# Designing a minibinder against a major tropism determinant domain

The target is a bacterial protein containing a major tropism determinant N-terminal domain.

Target sequence: MSEIKIRRRSRDLPITLSTATASATTIRMEDFAGGVVELGTMSTNATSLQMWGASTDTGPYRRVYKTDGSVADITLAPSTTDGRIYALPDEVFALQFLRVVSATTNSTGTVGIVTLKS

Starting binder sequence: SSRPELRAFMRIMNKLNREIKKVDPNISDEDLEDVRGQLVEIYMKDHDSEEEMIRAIDRALDEFLKKNPKKAKEFRKVFREFKREMRELWRRFH

Predicted structure:
Amino acid sequence: MSEIKIRRRSRDLPITLSTATASATTIRMEDFAGGVVELGTMSTNATSLQMWGASTDTGPYRRVYKTDGSVADITLAPSTTDGRIYALPDEVFALQFLRVVSATTNSTGTVGIVTLKS
Amino acid sequence: SSRPELRAFMRIMNKLNREIKKVDPNISDEDLEDVRGQLVEIYMKDHDSEEEMIRAIDRALDEFLKKNPKKAKEFRKVFREFKREMRELWRRFH
């Protein structure tokens, strides 16, 4: 008889940053309750990441807002010497699918790492 | 994939992006986003061998070269280094 194990699930995936939701990496959010995004060093004026959510993997995608009516964006603190880790906003964990979109073109083509935890 | 592996992949991909923009600062965001998306998808697939992964990468890079023929020689130099780095990544973690 095998022992039942209760584990926190973890999912790590690479994501791409773009300024358009159509070309952003689709992230399946089901079964996760928290997460972060890690970005490498950046020598640009990157400002924020936008959270776009959908009920299906193909969309439609809509901008995620907080209950106070402001956008659920990540404000970036880019560094030329260090990578940075940013918490995903709490609001995205009710979504089935997430796309993370850069507010500025200067981060286009950048790859980051999303880590999700149940 | 482990966190150290994903960090190495992130660094390789971000270097590739910078090197492509050095070759052609006016490269279309659409073409760059397209090849990047293909490379991320290739990396996340299970491959039976290093050579299977490199062949898939070559197909994506050749597609990019067809869309961007003007600087093809310079792009090929960048892509040789990228593939070398991806082979090293594979060997380190597989």

All structures and binding effects described here are computed predictions that only experiments could confirm.

## The first helix and the target's strands

Step 1 tests R3H against the parent, the best design so far, which is initially the starting binder. The modeled complex suggests that this mutation loosens binding to the target. In the parent, R3 of the first helix forms a salt bridge with target E38 and a hydrogen bond to target T115. H3 makes neither and only grazes target D12. Histidine is shorter and mostly uncharged, so it probably lacks the reach and charge to pair well with these acidic side chains.

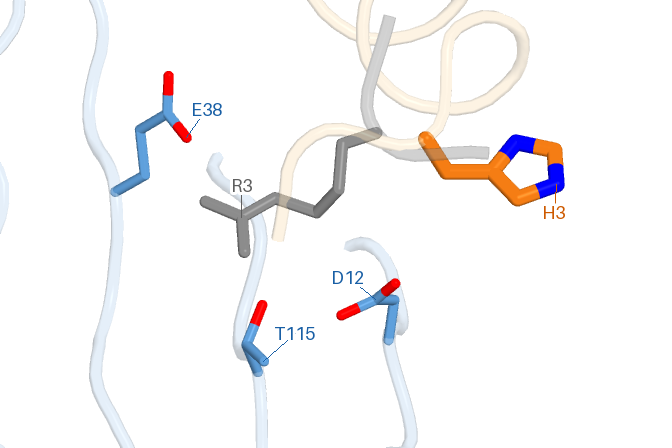
R3H near target D12, E38 and T115, with the old side chain in gray, the new one in orange and target residues in blue. Each close-up shows one of several predicted models, with close polar atoms joined by dashes; the text goes by what most predictions agree on, which may be fewer bonds.

Step 2 combines R3Y, L6V, M10F and N14Y. Put simply, these mutations are predicted to make the binder stick far less tightly. In the parent, L6 rests on target D12, P14 and I113, while M10 lies across target L39, G40, V111, G112 and I113. Binder N14 touches target T110 and hydrogen-bonds to the backbone of target V111. The variant has no reliable placement on the target. Removing a charge, shortening the leucine and adding rigid rings could each disturb the fit, but their effects cannot be separated.

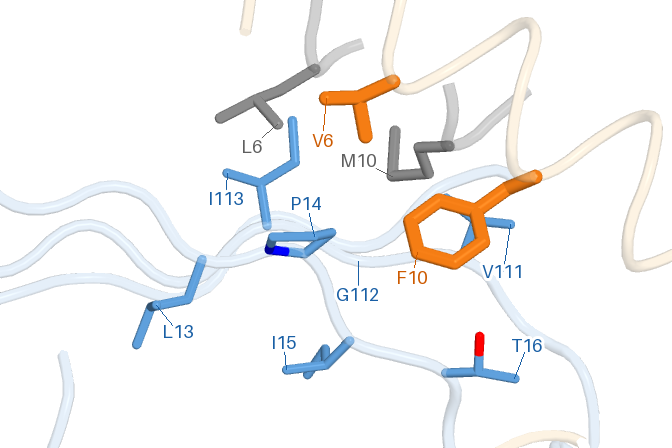
M10F and L6V beside target P14, V111, G112 and I113.

In step 3, introducing L6W, M10W, E33T and R36H into the binder sharply lowers its predicted affinity. On the parent's second helix, E33 hydrogen-bonds to target S23 and touches target S18 and T108. R36 hydrogen-bonds to target T16 and the backbone of L17, and leans on target G109. The variant's position is uncertain, so no new contacts can be assigned. Two tryptophans may be too bulky where leucine and methionine already meet the target, although the second-helix mutations could also be responsible.

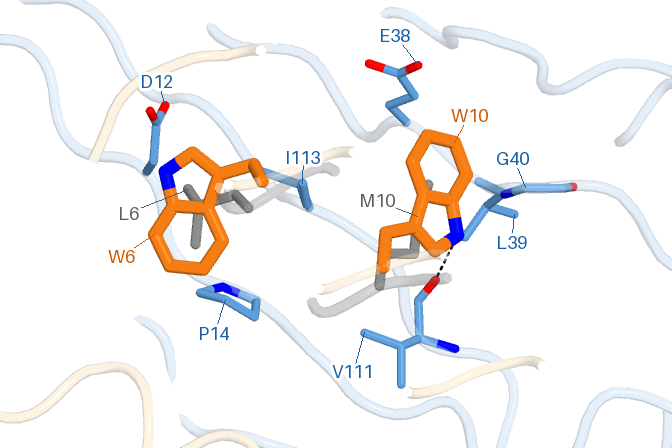
M10W and L6W with target D12, P14, E38, V111 and I113.

When it comes to N17Y in step 4, modeled binding gets worse. Binder N17 sits against target G109, and Y17 keeps that contact while also reaching target T108. The contacts therefore do not explain the decline. One possibility is that a small amide suits this stretch of exposed backbone better than a large ring.

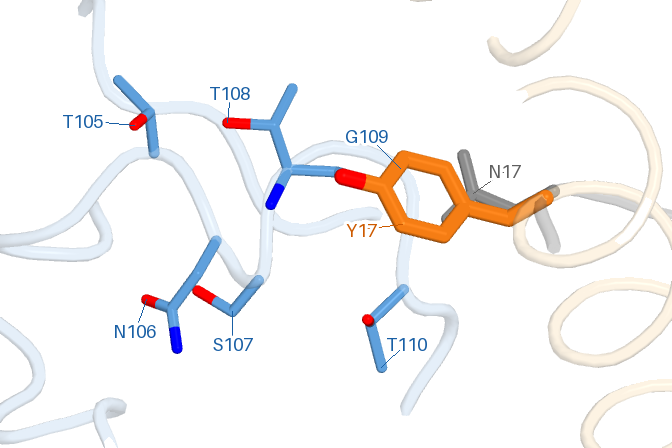
N17Y beside the target segment from T105 to T110.

## Polar positions on both helices

Step 5 brings together R7K, N14A, N17L and E33I. The modeled complex suggests that this set greatly loosens binding relative to the parent. There, R7 forms a salt bridge with target E38 and lies against target I113. Of the other mutations, N14A removes the amide that bonds to the target's V111 backbone, and E33I removes the group that bonds to target S23. With several polar groups changed and no dependable model of the bound variant, no single mutation can be blamed.

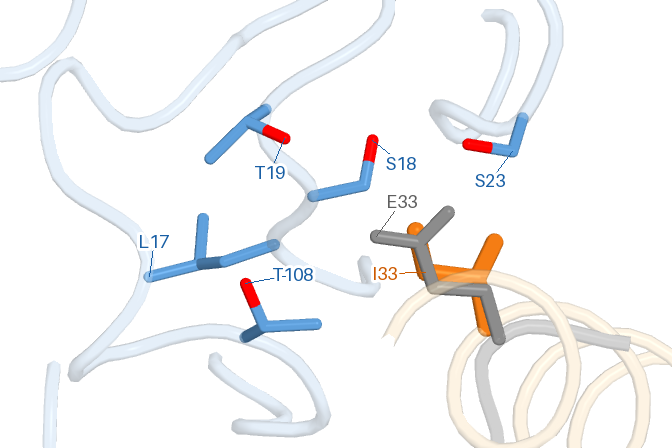
E33I, with the variant laid onto the parent's pose, near target S18, S23 and T108.

Step 6 pairs N14Q with E33Y, which is expected to make the binder stick less tightly. Glutamine keeps the amide of N14 but adds a carbon, which could misalign the hydrogen bond to target V111. Tyrosine places a large ring where E33 meets target S18 and S23. Both explanations are tentative, because the variant does not settle convincingly on the target.

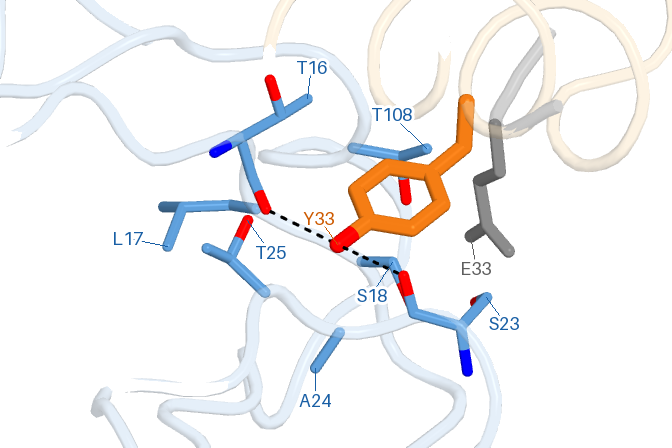
E33Y among target T16, S18, S23 and T108.

Introducing R7F and E33R in step 7 lowers the computed affinity by a large margin. Phenylalanine cannot reproduce the salt bridge from R7 to target E38, and arginine brings a longer, oppositely charged side chain to the patch around target S18. Again the bound arrangement is unresolved, and the cause could lie at either position or both.

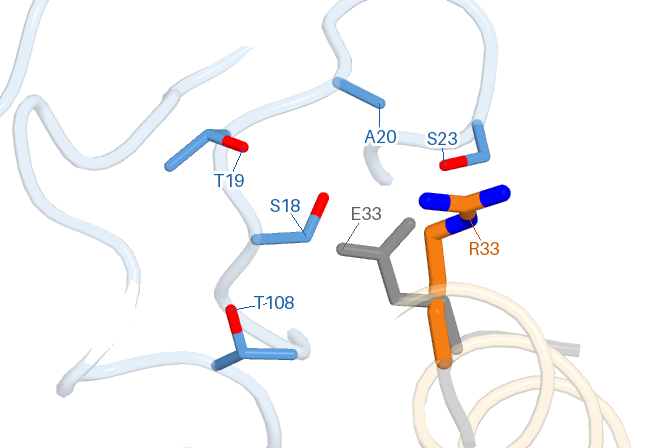
E33R near target S18, T19, S23 and T108.

With D29S in step 8, predicted binding gets worse. D29, on the second helix, only brushes target T105 and T108, and the smaller serine brushes T108 alone. Elsewhere, binder F9 loses its contact with target P14. These changes are modest, but they suggest that shortening residue 29 withdraws a side chain already at the limit of its reach.

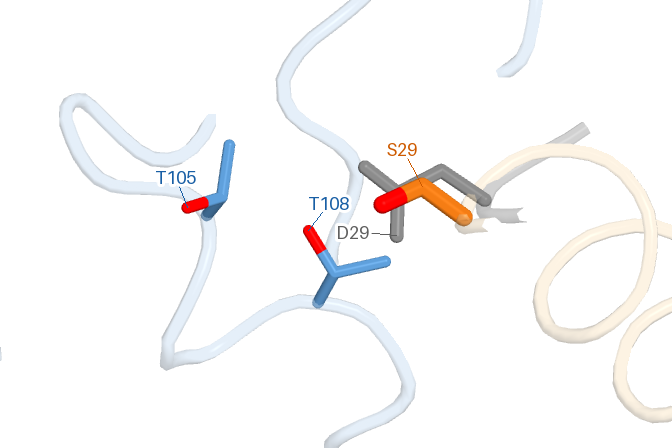
D29S opposite target T105 and T108.

## Around target P14, E38 and S18

Step 9 tests F9Y together with M44Y. The modeled complex suggests that the pair loosens binding compared with the parent, in which both binder residues lie against target P14. Y9 stays there, but Y44 moves to target L13, and binder E33 gains a hydrogen bond to the backbone of target T19. The proline ring plausibly prefers methionine's flexible, nonpolar surface, although the added hydroxyl at position 9 may also carry a cost.

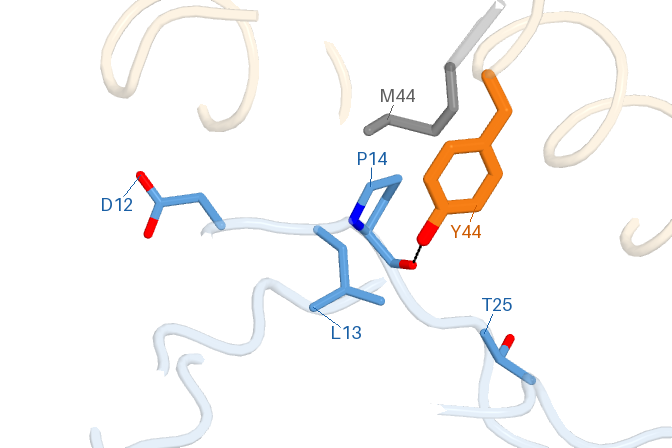
M44Y near target D12, L13 and P14.

Step 10 isolates R7K. Put simply, this mutation makes the binder stick less tightly in the prediction. Lysine retains the positive charge with which R7 engages target E38, yet the variant cannot be placed with confidence. Keeping a charge evidently does not guarantee an equivalent residue, and there are no trustworthy new contacts to show why.

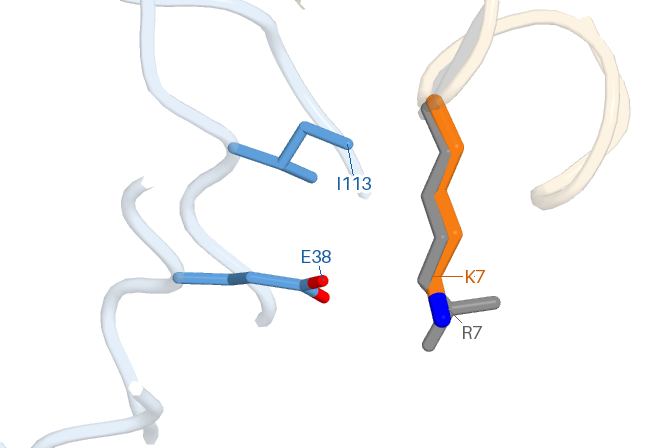
R7K beside target E38 and I113.

In step 11, introducing E33V raises the binder's predicted affinity, and this variant becomes the parent. V33 gives up the hydrogen bond to target S23 and the contact with target T108, but still rests on target S18. Binder L32 now lies against T108, and binder K21 hydrogen-bonds to that residue's backbone. On the first helix, R7 loses contact with target I113 and M10 with target G40. A compact, uncharged side chain may let the neighboring binder residues settle closer to the target's T108 loop, outweighing the lost bond.

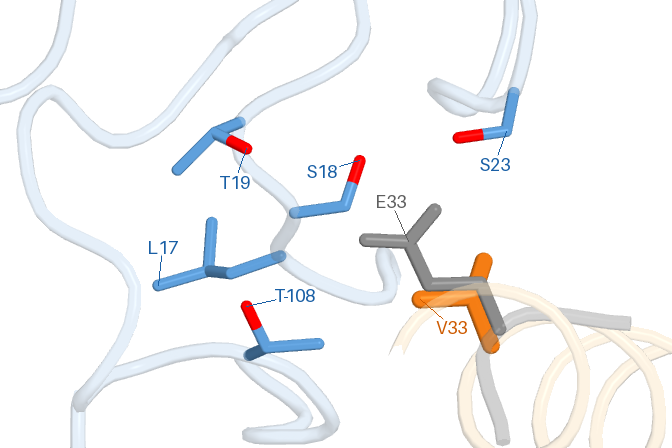
E33V with target S18, S23 and T108.

When it comes to F9D in step 12, computed binding gets much worse. F9 covers target P14, whereas D9 makes no lasting contact with the target. Binder M10 also loses target L39, and binder R36 loses target G109. A short, charged side chain is a poor partner for a proline ring, and the more distant losses suggest that the phenylalanine also helps hold the helices in position.

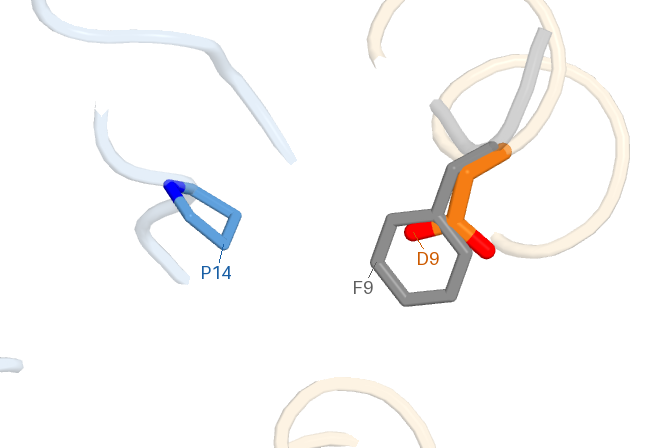
F9D beside target P14.

Step 13 combines R7A and R36E. The modeled complex suggests that the pair tightens binding relative to the parent, and both mutations are carried forward. A7 abandons the salt bridge with target E38 and only skims target I113. E36 still touches target G109 but lacks the hydrogen bond that R36 makes to its backbone in this parent. Binder L6 and M10 lose target I113 and L39, respectively, and binder N17 loses a hydrogen bond to the target's T108 backbone.

These losses do not explain the improvement, and neither mutation can be credited alone. They do show that the salt bridge from position 7 is dispensable in this setting, so the result for R7K should not be read as a strict need for arginine.

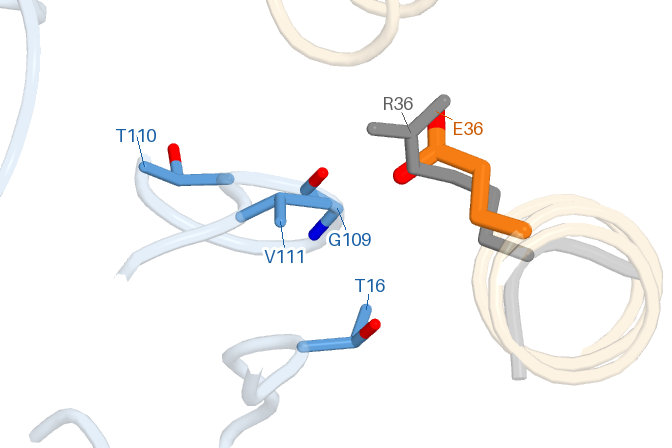
R36E near target T16, G109, T110 and V111.

## The second helix and the target's loops

Step 14 applies D29E, E36M, G37T and Y43F. Together they are predicted to make the binder stick more tightly, and the variant becomes the parent. D29 in the preceding parent simply rests on target T108. The longer E29 lies against both target T19 and T108, hydrogen-bonding to each and to the T19 backbone. M36 trades the glutamate's contact with target G109 for glancing contacts with target T16, G109 and V111. T37, like the glycine before it, only grazes target T16, and residue 43 has no persistent target contact in either form. Binder L6 gains contact with target P14, and N17 recovers its bond to the target's T108 backbone.

The bridge that E29 forms between two target loops is the most visible change, and it agrees with the earlier cost of shortening this residue. It remains an inferred cause, since the other mutations may contribute.

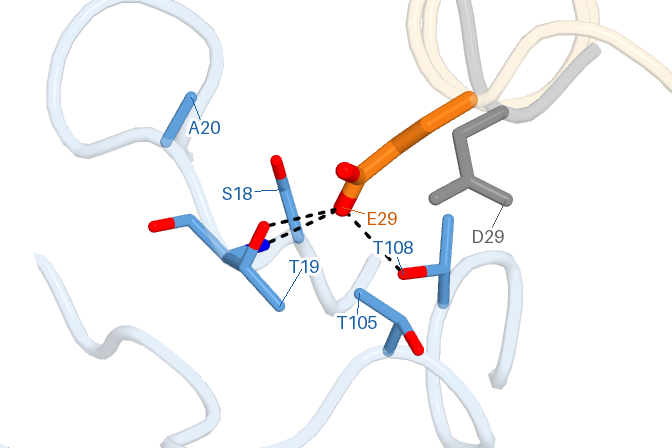
D29E near target T19, T105 and T108.

Introducing V33Y and M36N in step 15 greatly lowers the predicted affinity. Y33 spreads beyond target S18 to T16 and S23, bonding to the S23 backbone, while N36 bonds to the backbone of target G109. However, binder E29 loses its bond to the target's T19 backbone, though it gains contact with target T105. Binder N17 switches its backbone partner from target T108 to G109 and no longer packs against G109. The new side chains may make their contacts at the expense of a better arrangement around the loops.

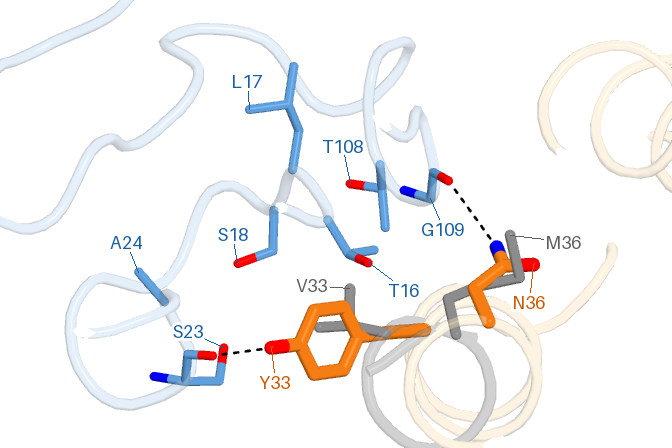
V33Y and M36N among target T16, S18, S23, T108 and G109.

With M10Y, N17D, L32V and V33F in step 16, modeled binding gets much worse. Y10 keeps the methionine's partners and adds hydrogen bonds to the backbone of target L39 and G40, and F33 extends from target S18 to T16, L17 and S23. Binder L6 picks up target I113, and E29 picks up target T105. In contrast, D17 loses the bond to the target's T108 backbone, and V32 retains only a faint version of the leucine's contact with target T108 and G109. Binder K21 and E29 lose backbone bonds to target N106 and T19, respectively, and binder N14 no longer packs against target V111. A looser grip on the loop region is a plausible cause, though it cannot be traced to one mutation.

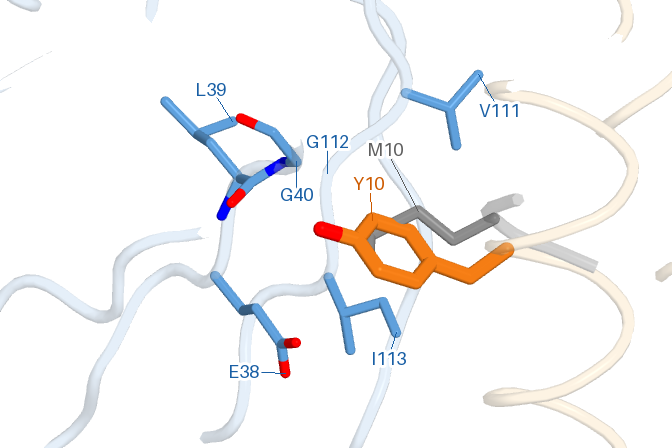
M10Y beside target E38, L39, G40, V111 and I113.

## The assembled interface

The best design is the one from step 14, which differs from the start by R7A, D29E, E33V, R36M, G37T and Y43F. It is predicted to bind far better than the starting binder, and its interface is modeled with confidence.

Final binder sequence: SSRPELAAFMRIMNKLNREIKKVDPNISEEDLVDVMTQLVEIFMKDHDSEEEMIRAIDRALDEFLKKNPKKAKEFRKVFREFKREMRELWRRFH

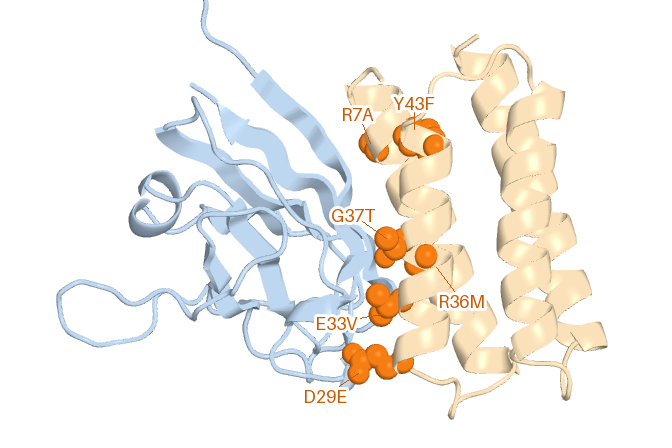
The final complex, with the target in pale blue, the binder in pale orange and side chains that differ from the start as orange spheres.

## What the target wants from a binder

Along the target's strands, the predictions favor nonpolar side chains of moderate size. Binder L6, V40 and M44 cover target P14, while M10 spans target E38 and V111 to I113, and M13 also meets V111. Binder N14 adds a hydrogen bond to the V111 backbone. Arginine is preferred over histidine at position 3, where it finally pairs with target D12, although it also lies near the like charge of target K117. Phenylalanine is the favored choice of those tried at position 9, even without a steady contact in the final model.

Around the loops, the predictions favor polar groups that reach the target's backbone. Binder N17 bonds to target T108, K21 to N106 and T108, and E29 links T19 with T108. Binder L32 supports these by lying on target T108 and G109, and compact V33 rests on target S18. Positions 7 and 36 need not keep their arginines, since alanine and methionine serve in the best design.

The predictions disfavor aspartate at position 9, serine at 29, tyrosine at 17 and lysine in place of R7. Every variant with an aromatic ring at position 10 or 33 also fares worse, though always alongside other mutations. Added contacts are an unreliable guide on this target, particularly when they displace the hydrogen bonds around its T19 and T108.